# Substitutions in a minibinder against a cupin domain

The target is a cupin type-2 domain-containing protein from Halobacteria.

Target sequence: MEEVPQAACETVEAVDGVHLTQMAVGEEMSVQQFHIDPGAAVPEHSHRHEQVGYVVKGTFTFHVNGEEYVIGPGDSYVVPSEEPHEARNDGEEPVRGIDVFSPPRPNPDWQD

Starting binder sequence: QSLREATEDFFARFAAARGFDRSSPAFQRIVSFAKSGGSEDGGRFQELFRDLLREAGQFDPDTASYEFLRFYGAFERALREAEAASR

Here is the predicted structure of the unmutated complex.
């Protein structure tokens, strides 16, 4: 067992208002904490990792293949590998939750 | 500063930071796309970004999508700063 306290993790503001914290990374999966400011959005993108998420606070709005999915506190979602998705906070409160990725989605080694 | 100039300046700095060949087809395609205002199409922008990484031998399927998000955020910030400075 290895504990990964939030205090030991780096939070990155990948896009303005989108705060991502890479946390525990295992051999088969990783967990990322997110905090999305009101009005902020993760632009449409895809990744090889299957993504399973859970919303703790706020209302997280996904746009996927022309459909809108509104995820509230206590609800979960799955994004299949390589499925393009945009995720937005169209509300007035922060959106907080976690995403679990398989295979693990580590932080890249950036030089910028 | 115009948005076109800000786009060119951003990609010049990005190429210098990452060691991209500015004359390469993949580099020219993503710059042209961004200058045309196409960056609002995130899916297409990501595909051009992946092509650039592949051409440069820098593509890692485990990290590339996260790299795209940070690239996108930095680009959007650069455009916002240029627009604010021209007011």
């Amino acid at each position: 067992m290895e504990e990964v306290p939030q205090a030991a993790c780096e939070t990155v503001e990948a896009v303005d208002g989108v705060h991502l914290t890479q946390m525990a990374v295992g051999e088969e999966m990783s967990v990322q904490q997110f905090h999305i400011d009101p009005g902020a959005a993760v632009p449409e993108h895809s990744h090889r990792h299957e993504q399973v998420g859970y919303v703790v606070k706020g209302t997280f709005t996904f746009h996927v293949n022309g459909e809108e999915y509104v995820i509230g506190p206590g609800d979960s979602y799955v994004v299949p590998s390589e499925e393009p998705h945009e995720a937005r906070n169209d509300g007035e409160e922060p959106v907080r939750g976690i995403d679990v990725f398989s295979p693990p989605r580590p932080n890249p080694d950036w030089q910028d | 500063q115009s948005l076109r100039e800000a786009t060119e300046d951003f990609f010049a700095r990005f190429a210098a930071a990452r060691g991209f060949d500015r004359s390469s087809p993949a580099f020219q395609r993503i710059v042209s796309f961004a200058k045309s205002g196409g960056s609002e199409d995130g899916g297409r922008f990501q595909e051009l970004f992946r092509d650039l990484l592949r051409e440069a031998g820098q593509f890692d399927p485990d990290t590339a999508s996260y790299e795209f998000l940070r690239f996108y955020g930095a680009f959007e910030r650069a455009l916002r700063e240029a627009e604010a400075a021209s007011r």

All structures and effects described here come from computation, and none was measured by experiment.

## 1. S65→L

The binder's S65, in helix 4, rests against the target's H47 and hydrogen-bonds to its R105. Leucine in its place is predicted to lower affinity sharply, so the starting sequence remains the working design.

The mutant cannot be placed on the target with confidence. Leucine has no hydroxyl to offer the arginine, and it may also be too bulky for the space.

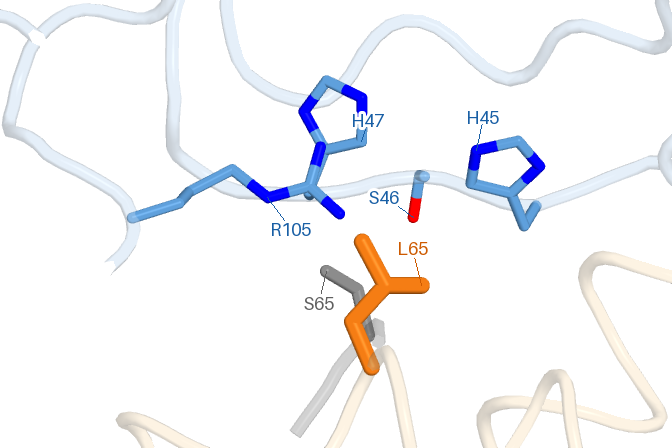
S65→L beside the target's H45, S46, H47 and R105, with the old side chain gray, the new one orange and target residues blue. Throughout, dashed lines are the polar contacts of just the one model drawn; some don't hold up in repeat predictions, and the text doesn't count them.

## 2. Q46→N and F68→R

The binder's Q46 (helix 3) and F68 (helix 4) both lean on the target's H45, and Q46 also hydrogen-bonds to the backbone of target S46. In silico, the two substitutions should greatly reduce affinity, and neither is kept.

Again no reliable bound structure emerges. Asparagine may be too short to reach the backbone, while arginine puts a charge where a ring covered the histidine. Either could be responsible.

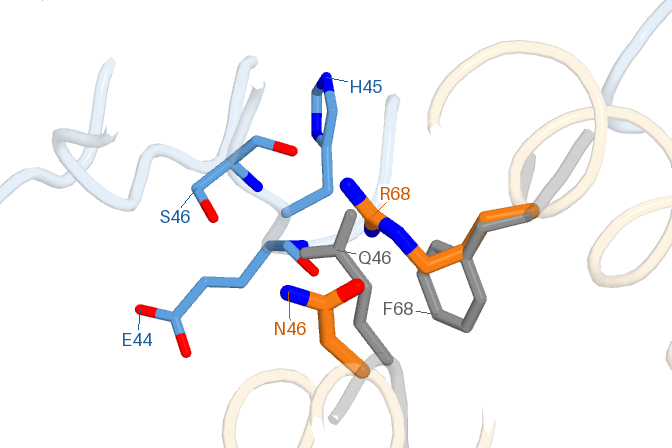
Q46→N and F68→R, laid onto the earlier design's pose, with the target's E44, H45 and S46.

## 3. E67→P and R77→I

Both positions lie in binder helix 4, where E67 sits against the target's P108 and W110, and R77 forms a salt bridge with target D16. The predicted interface is likely far worse than the working design's, so the pair is dropped.

The binding mode becomes uncertain. Proline lacks a backbone NH and could distort the helix, and isoleucine cannot pair with an aspartate, but the two effects cannot be separated.

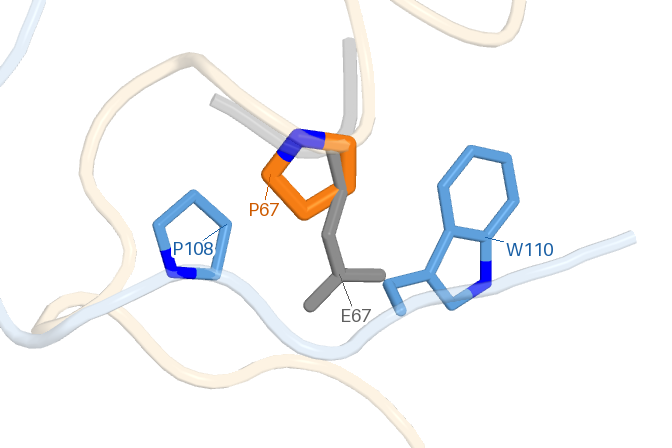
E67→P with the target's P108 and W110.

## 4. G43→L and R70→M

G43, in binder helix 3, makes a backbone hydrogen bond to the target's E44. R70, in helix 4, lies across target V12, A14 and W110. The mutant is modelled to engage the target much more strongly and becomes the working design.

L43 trades the hydrogen bond for packing against the target's E44, H45 and P84. M70 keeps the arginine's partners and adds target P108. Elsewhere, binder R18 reaches target W110, binder T63 reaches target P106, and binder D41 no longer sits near the like charge of target E44. Leucine plausibly covers surface that glycine left bare, and methionine suits a nonpolar patch, though neither can be credited alone.

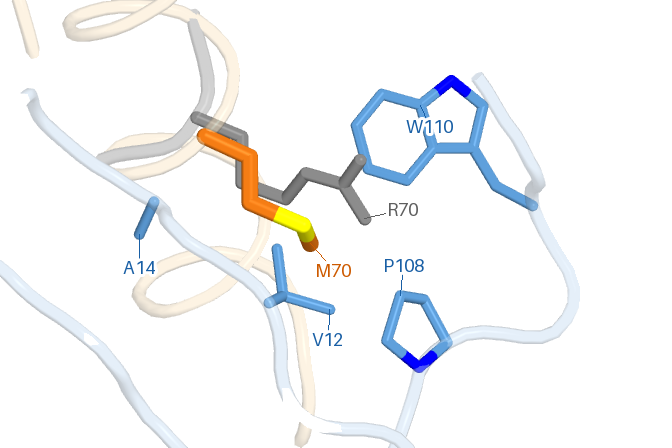
R70→M with the target's V12, A14, P108 and W110.

## 5. Y72→F and R77→N

In binder helix 4, Y72 contacts the target's P43, and R77 pairs with target D16. This mutant is predicted to be affinity-lowering and is set aside.

F72 still meets the proline, but N77 only grazes the aspartate, against which the binder's R80 now packs. The missing salt bridge is the likelier cost, although the tyrosine hydroxyl disappears in the same step.

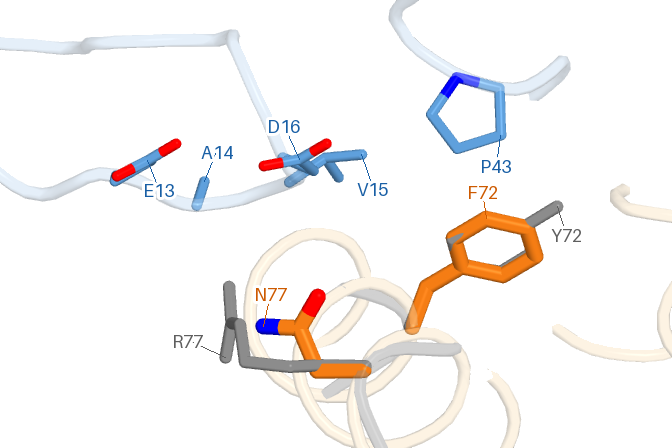
Y72→F and R77→N with the target's E13, A14, V15, D16 and P43.

## 6. D62→L and A74→G

D62, in the binder loop before helix 4, forms a salt bridge with the target's R48 and a backbone hydrogen bond to its H49. A74, within that helix, just brushes target A14. By calculation, the pair should weaken binding, and the working design stands.

L62 keeps the backbone bond and picks up target P103, but gives up the salt bridge. G74 remains marginal to the interface. Both the lost charge pair and glycine's low helix propensity could contribute.

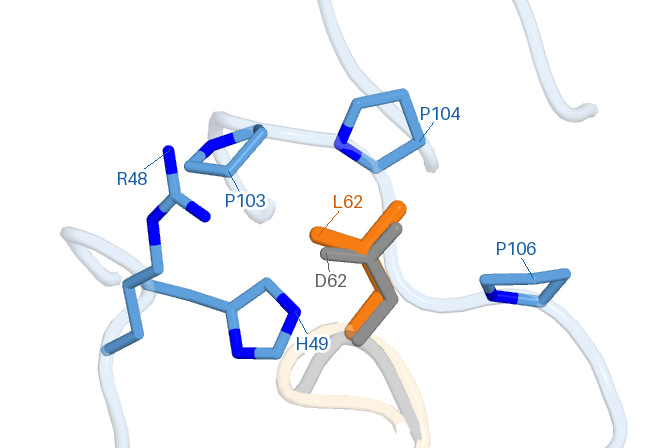
D62→L with the target's R48, H49, P103, P104 and P106.

## 7. R50→T and L69→M

The binder's R50, in helix 3, hydrogen-bonds to both the backbone and side chain of target S46 and forms a salt bridge with target E82. L69, in helix 4, nestles against target V42, P43 and H45. The computed interface is probably much poorer than the working design's, and both substitutions are discarded.

T50 makes no lasting contact, and M69 exchanges target P43 for A14. Binder Y66 and M70 also let go of target Q22 and P108, respectively. I suspect mainly the loss of arginine's polar network, but the altered packing may matter too.

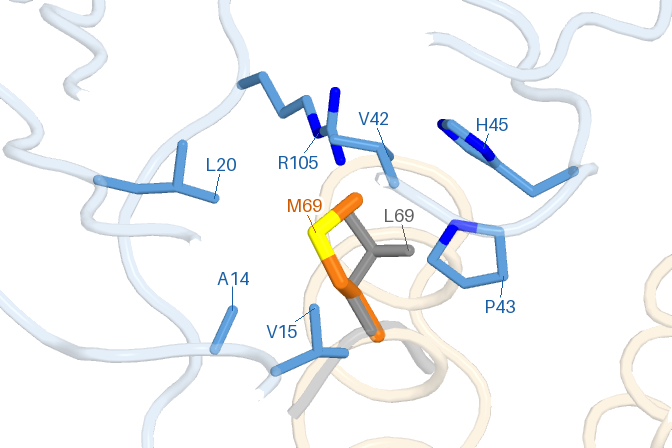
L69→M with the target's A14, V15, L20, V42, P43, H45 and R105.

## 8. D62→M and T63→M

In the binder loop, D62 holds the target's R48 and H49, while T63 lies on target P106 and P108. The double mutant is expected to bind much less strongly than the working design and is not retained.

M62 keeps the backbone bond and packs against target R48, H49 and P103, and M63 still touches both prolines. The salt bridge is gone, however, as are contacts from binder R18, R50 and Y66 to target W110, the S46 side chain and N107, respectively. Extra nonpolar contact apparently does not make up for these losses.

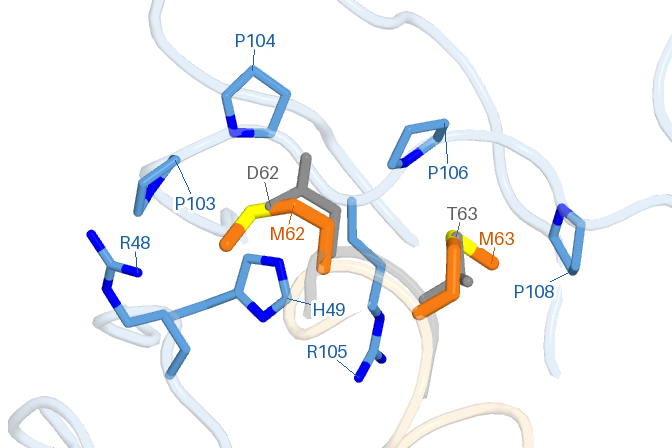
D62→M and T63→M with the target's R48, H49, P103, P104, R105, P106 and P108.

## 9. L43→E

The binder's L43 covers the target's E44, H45 and P84. Glutamate here is predicted to be strongly affinity-lowering, so leucine stays.

E43 retains only the proline contact. Binder D41 is again close to target E44, and binder R50 loses its bond to the side chain of target S46. An acid probably suits this spot poorly because it offers less nonpolar surface and brings negative charge near the target's own glutamate.

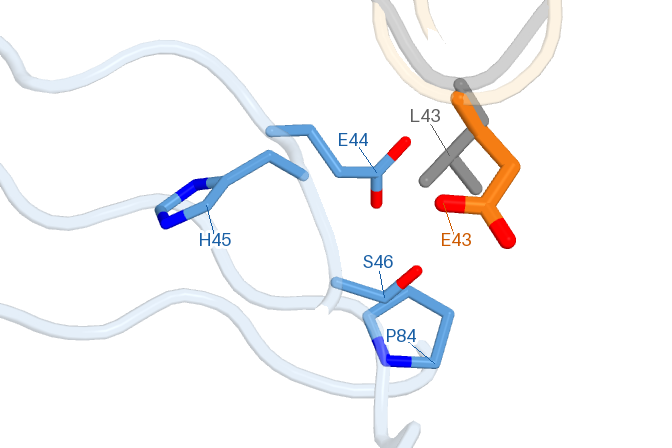
L43→E with the target's E44, H45, S46 and P84.

## 10. R50→Q and E67→D

Binder R50 ties together the target's S46 and E82, and binder E67 rests on target P108. In silico, these substitutions should reduce affinity, and they are left behind.

Q50, like threonine before it, finds no stable partner. D67 leaves the proline and sits near the target's D109, a like charge. Binder F14 and D62 gain contacts with target W110 and P106, respectively, but these seem not to offset the lost arginine bonds and the possible repulsion.

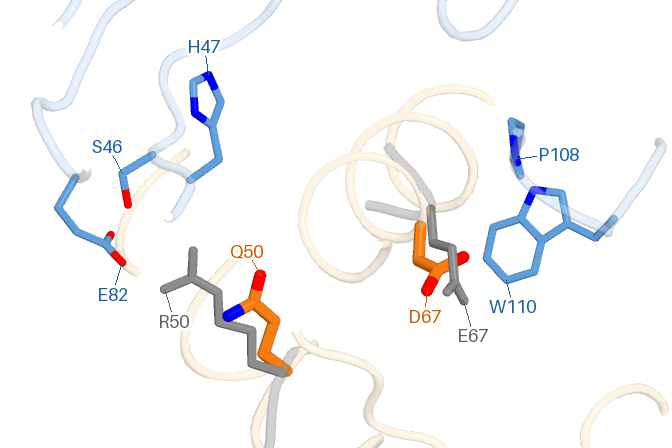
R50→Q and E67→D with the target's S46, H47, E82, P108 and W110.

## 11. M70→L

The binder's M70 spans the target's V12, A14, P108 and W110. With leucine, the predicted interface is likely about as good as the working design's, and methionine is retained.

L70 touches only target A14 and W110, and the salt bridge from binder R50 to target E82 drops out. The contacts do not explain why this costs so little, but the patch seems to accept either nonpolar side chain.

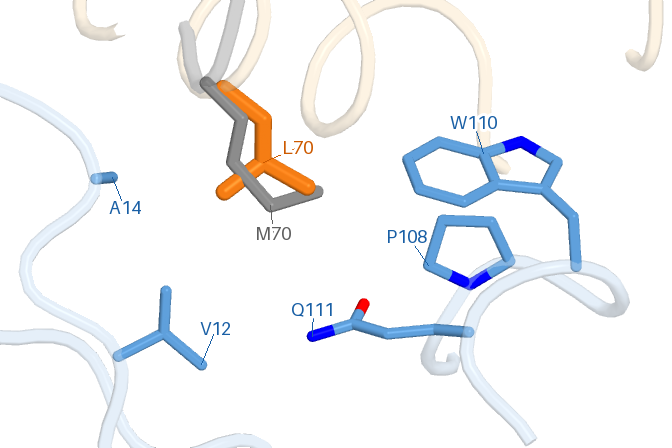
M70→L with the target's V12, A14, P108, W110 and Q111.

## 12. G42→S

G42, in binder helix 3, makes only glancing contact with the target's E44. The serine mutant is modelled to engage the target more strongly and takes over as the working design.

S42 hydrogen-bonds to the backbone of target E44, with no other contact changes. As this is the only substitution, the gain belongs to it, probably because serine adds a polar link with very little bulk.

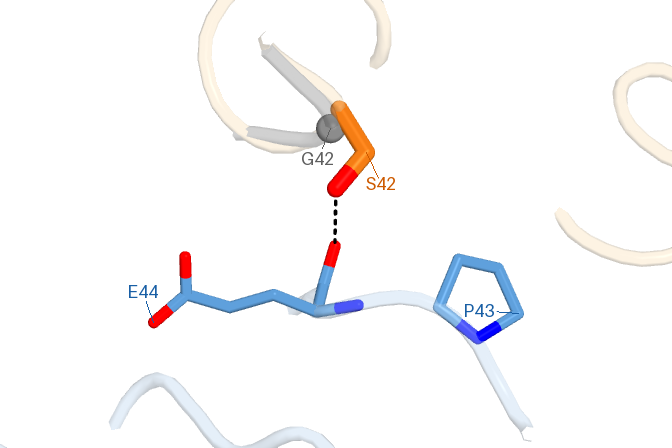
G42→S with the target's P43 and E44.

## 13. D62→W

Binder D62 still pairs with the target's R48 and bonds through its backbone to target H49. Tryptophan here is predicted to lower affinity substantially and is not adopted.

W62 preserves the backbone bond and lies against target R48, H49 and P103, while binder T63 and M70 both lose target P108. Leucine, methionine and tryptophan all remove the salt bridge, and this time no second substitution shares the blame. The position appears to need its negative charge more than added packing.

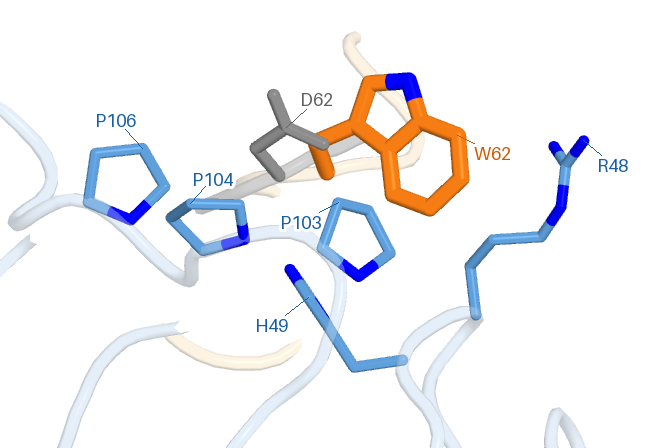
D62→W with the target's R48, H49, P103, P104 and P106.

## 14. S65→Q and G73→M

In binder helix 4, S65 contacts the target's H47 and R105, and G73 skims target A14 and V15. By calculation, the pair should cut affinity steeply, leaving the working design unchanged.

No trustworthy complex is obtained. Glutamine can hydrogen-bond, so this result and the earlier leucine are consistent with a size limit at 65. Methionine at 73 could equally be crowding the target.

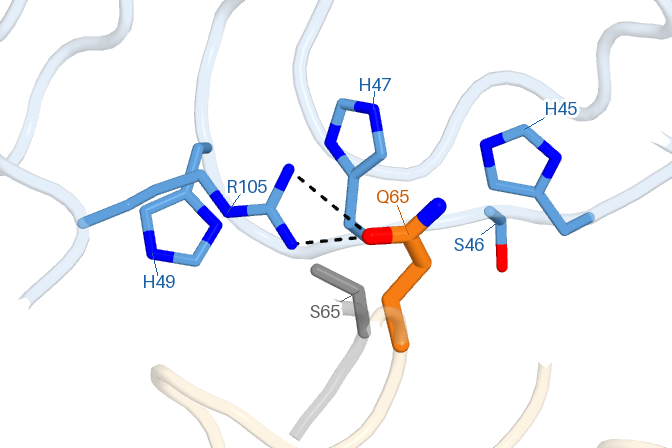
S65→Q with the target's H45, S46, H47, H49 and R105.

## 15. G73→P

Here the binder's G73, with its light touch on target A14 and V15, is replaced alone. The computed interface is likely far poorer than the working design's, so glycine remains.

P73 packs against target V15, and binder P61 and D62 gain target R48 and P106, respectively. However, binder Y66 loses target L20 and Q22, and binder R18 loses target W110. A mid-helix proline probably bends or shifts helix 4, disturbing contacts well beyond its own.

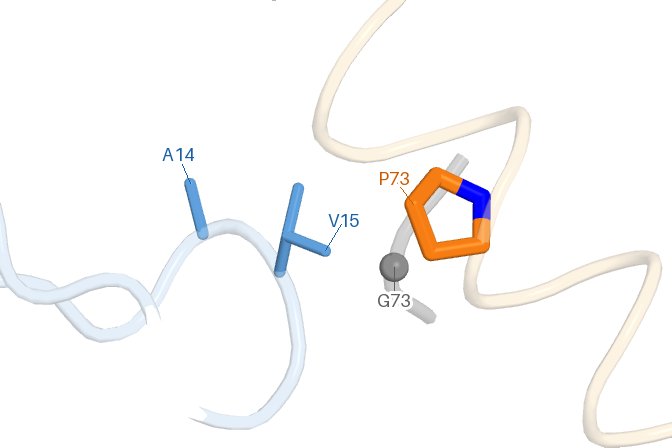
G73→P with the target's A14 and V15.

## 16. E76→S

E76, in binder helix 4, scarcely reaches the target's V15. The serine mutant is expected to bind about as strongly as the working design and is not carried forward.

S76 has no persistent contact with the target. The glutamate was presumably contributing little, as suits a position on the rim.

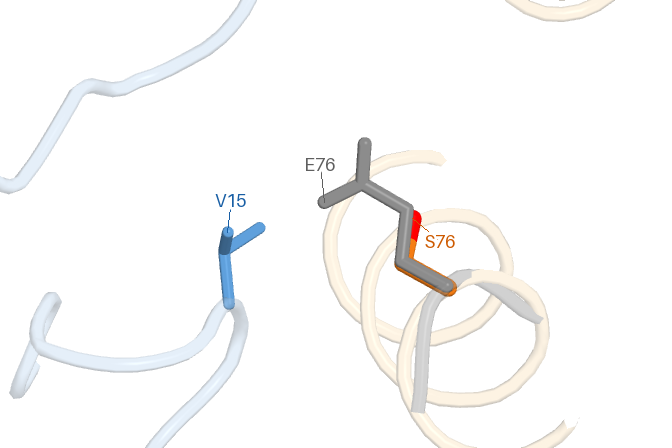
E76→S with the target's V15.

## 17. S42→Y and T63→L

Binder S42 hydrogen-bonds to the backbone of target E44, and binder T63 sits on target P106 and P108. This mutant is predicted to be severely affinity-lowering, and neither substitution is kept.

Y42 packs against target P43 and E44 without the hydrogen bond, while L63 keeps both prolines. Binder E67 and M70 lose target P108, and binder R18 loses target W110. As with methionine at 63, a larger residue may displace its neighbours, but in both cases another substitution clouds the interpretation.

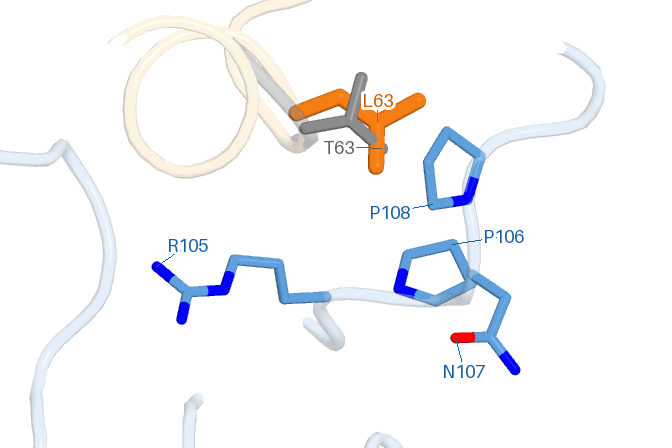
T63→L with the target's R105, P106, N107 and P108.

## 18. M70→L

This substitution returns, now with serine at binder position 42 and with M70 again covering the target's V12, A14, P108 and W110. In silico, it should leave affinity essentially unaltered, and methionine stays.

L70 now touches only target A14, and binder R77 loses its salt bridge to target D16. Once more the contacts suggest a penalty that does not appear, so the position seems to tolerate leucine.

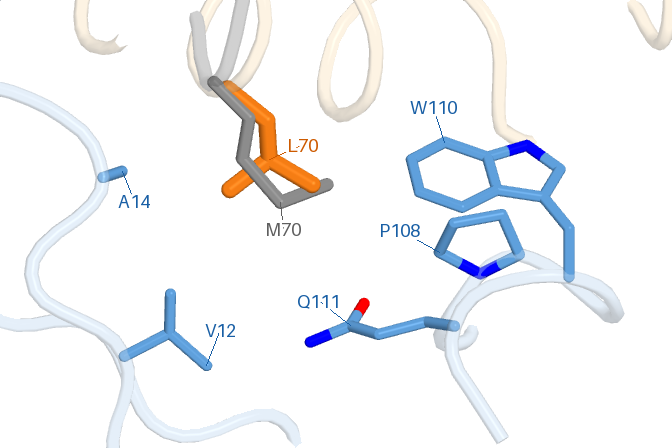
M70→L with the target's V12, A14, P108, W110 and Q111.

## The best design and what the target wants

The best design is mutant 12, which carries G42→S, G43→L and R70→M. Its interface is confidently modelled, and it is predicted to bind far better than the starting sequence.

Final binder sequence: QSLREATEDFFARFAAARGFDRSSPAFQRIVSFAKSGGSEDSLRFQELFRDLLREAGQFDPDTASYEFLMFYGAFERALREAEAASR

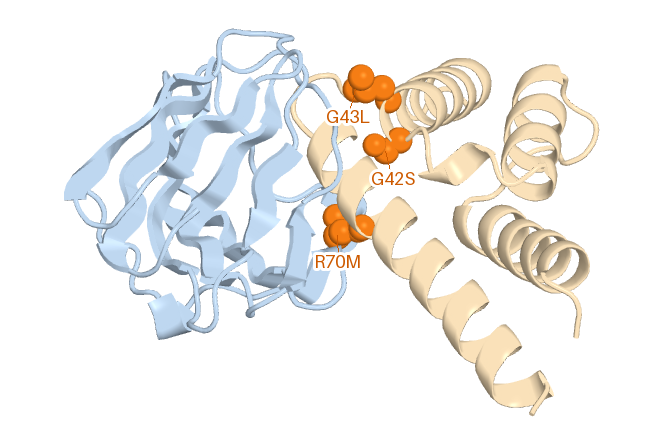
The whole final complex, with the target pale blue, the binder pale orange and side chains that differ from the start as orange spheres.

The predictions favor an intact helix 4 carrying a largely nonpolar face. Binder Y66 meets target L20, Q22, R105 and P108, while binder F68, L69 and Y72 cover target V42, P43 and H45, although none of these was varied alone. Binder position 70 takes methionine or leucine against the target patch around A14 and W110. In helix 3, they favor a small hydrogen-bonding serine at 42 and a nonpolar leucine at 43, both beside target E44.

Around this core, they favor keeping the polar partners matched: binder D62 with target R48, binder R50 with target S46 and E82, and a small binder S65 with target R105. The case for binder Q46 against the target backbone, and for binder R77 and R80 near target D16, is less direct. Binder position 76 appears more forgiving.

The changes to avoid in the binder are proline within helix 4, an acid at 43, a hydrophobic residue at 62 and a larger side chain at 65. On evidence from paired substitutions only, bulk at 42 or 63 and shorter side chains at 50 or 67 also look unfavorable.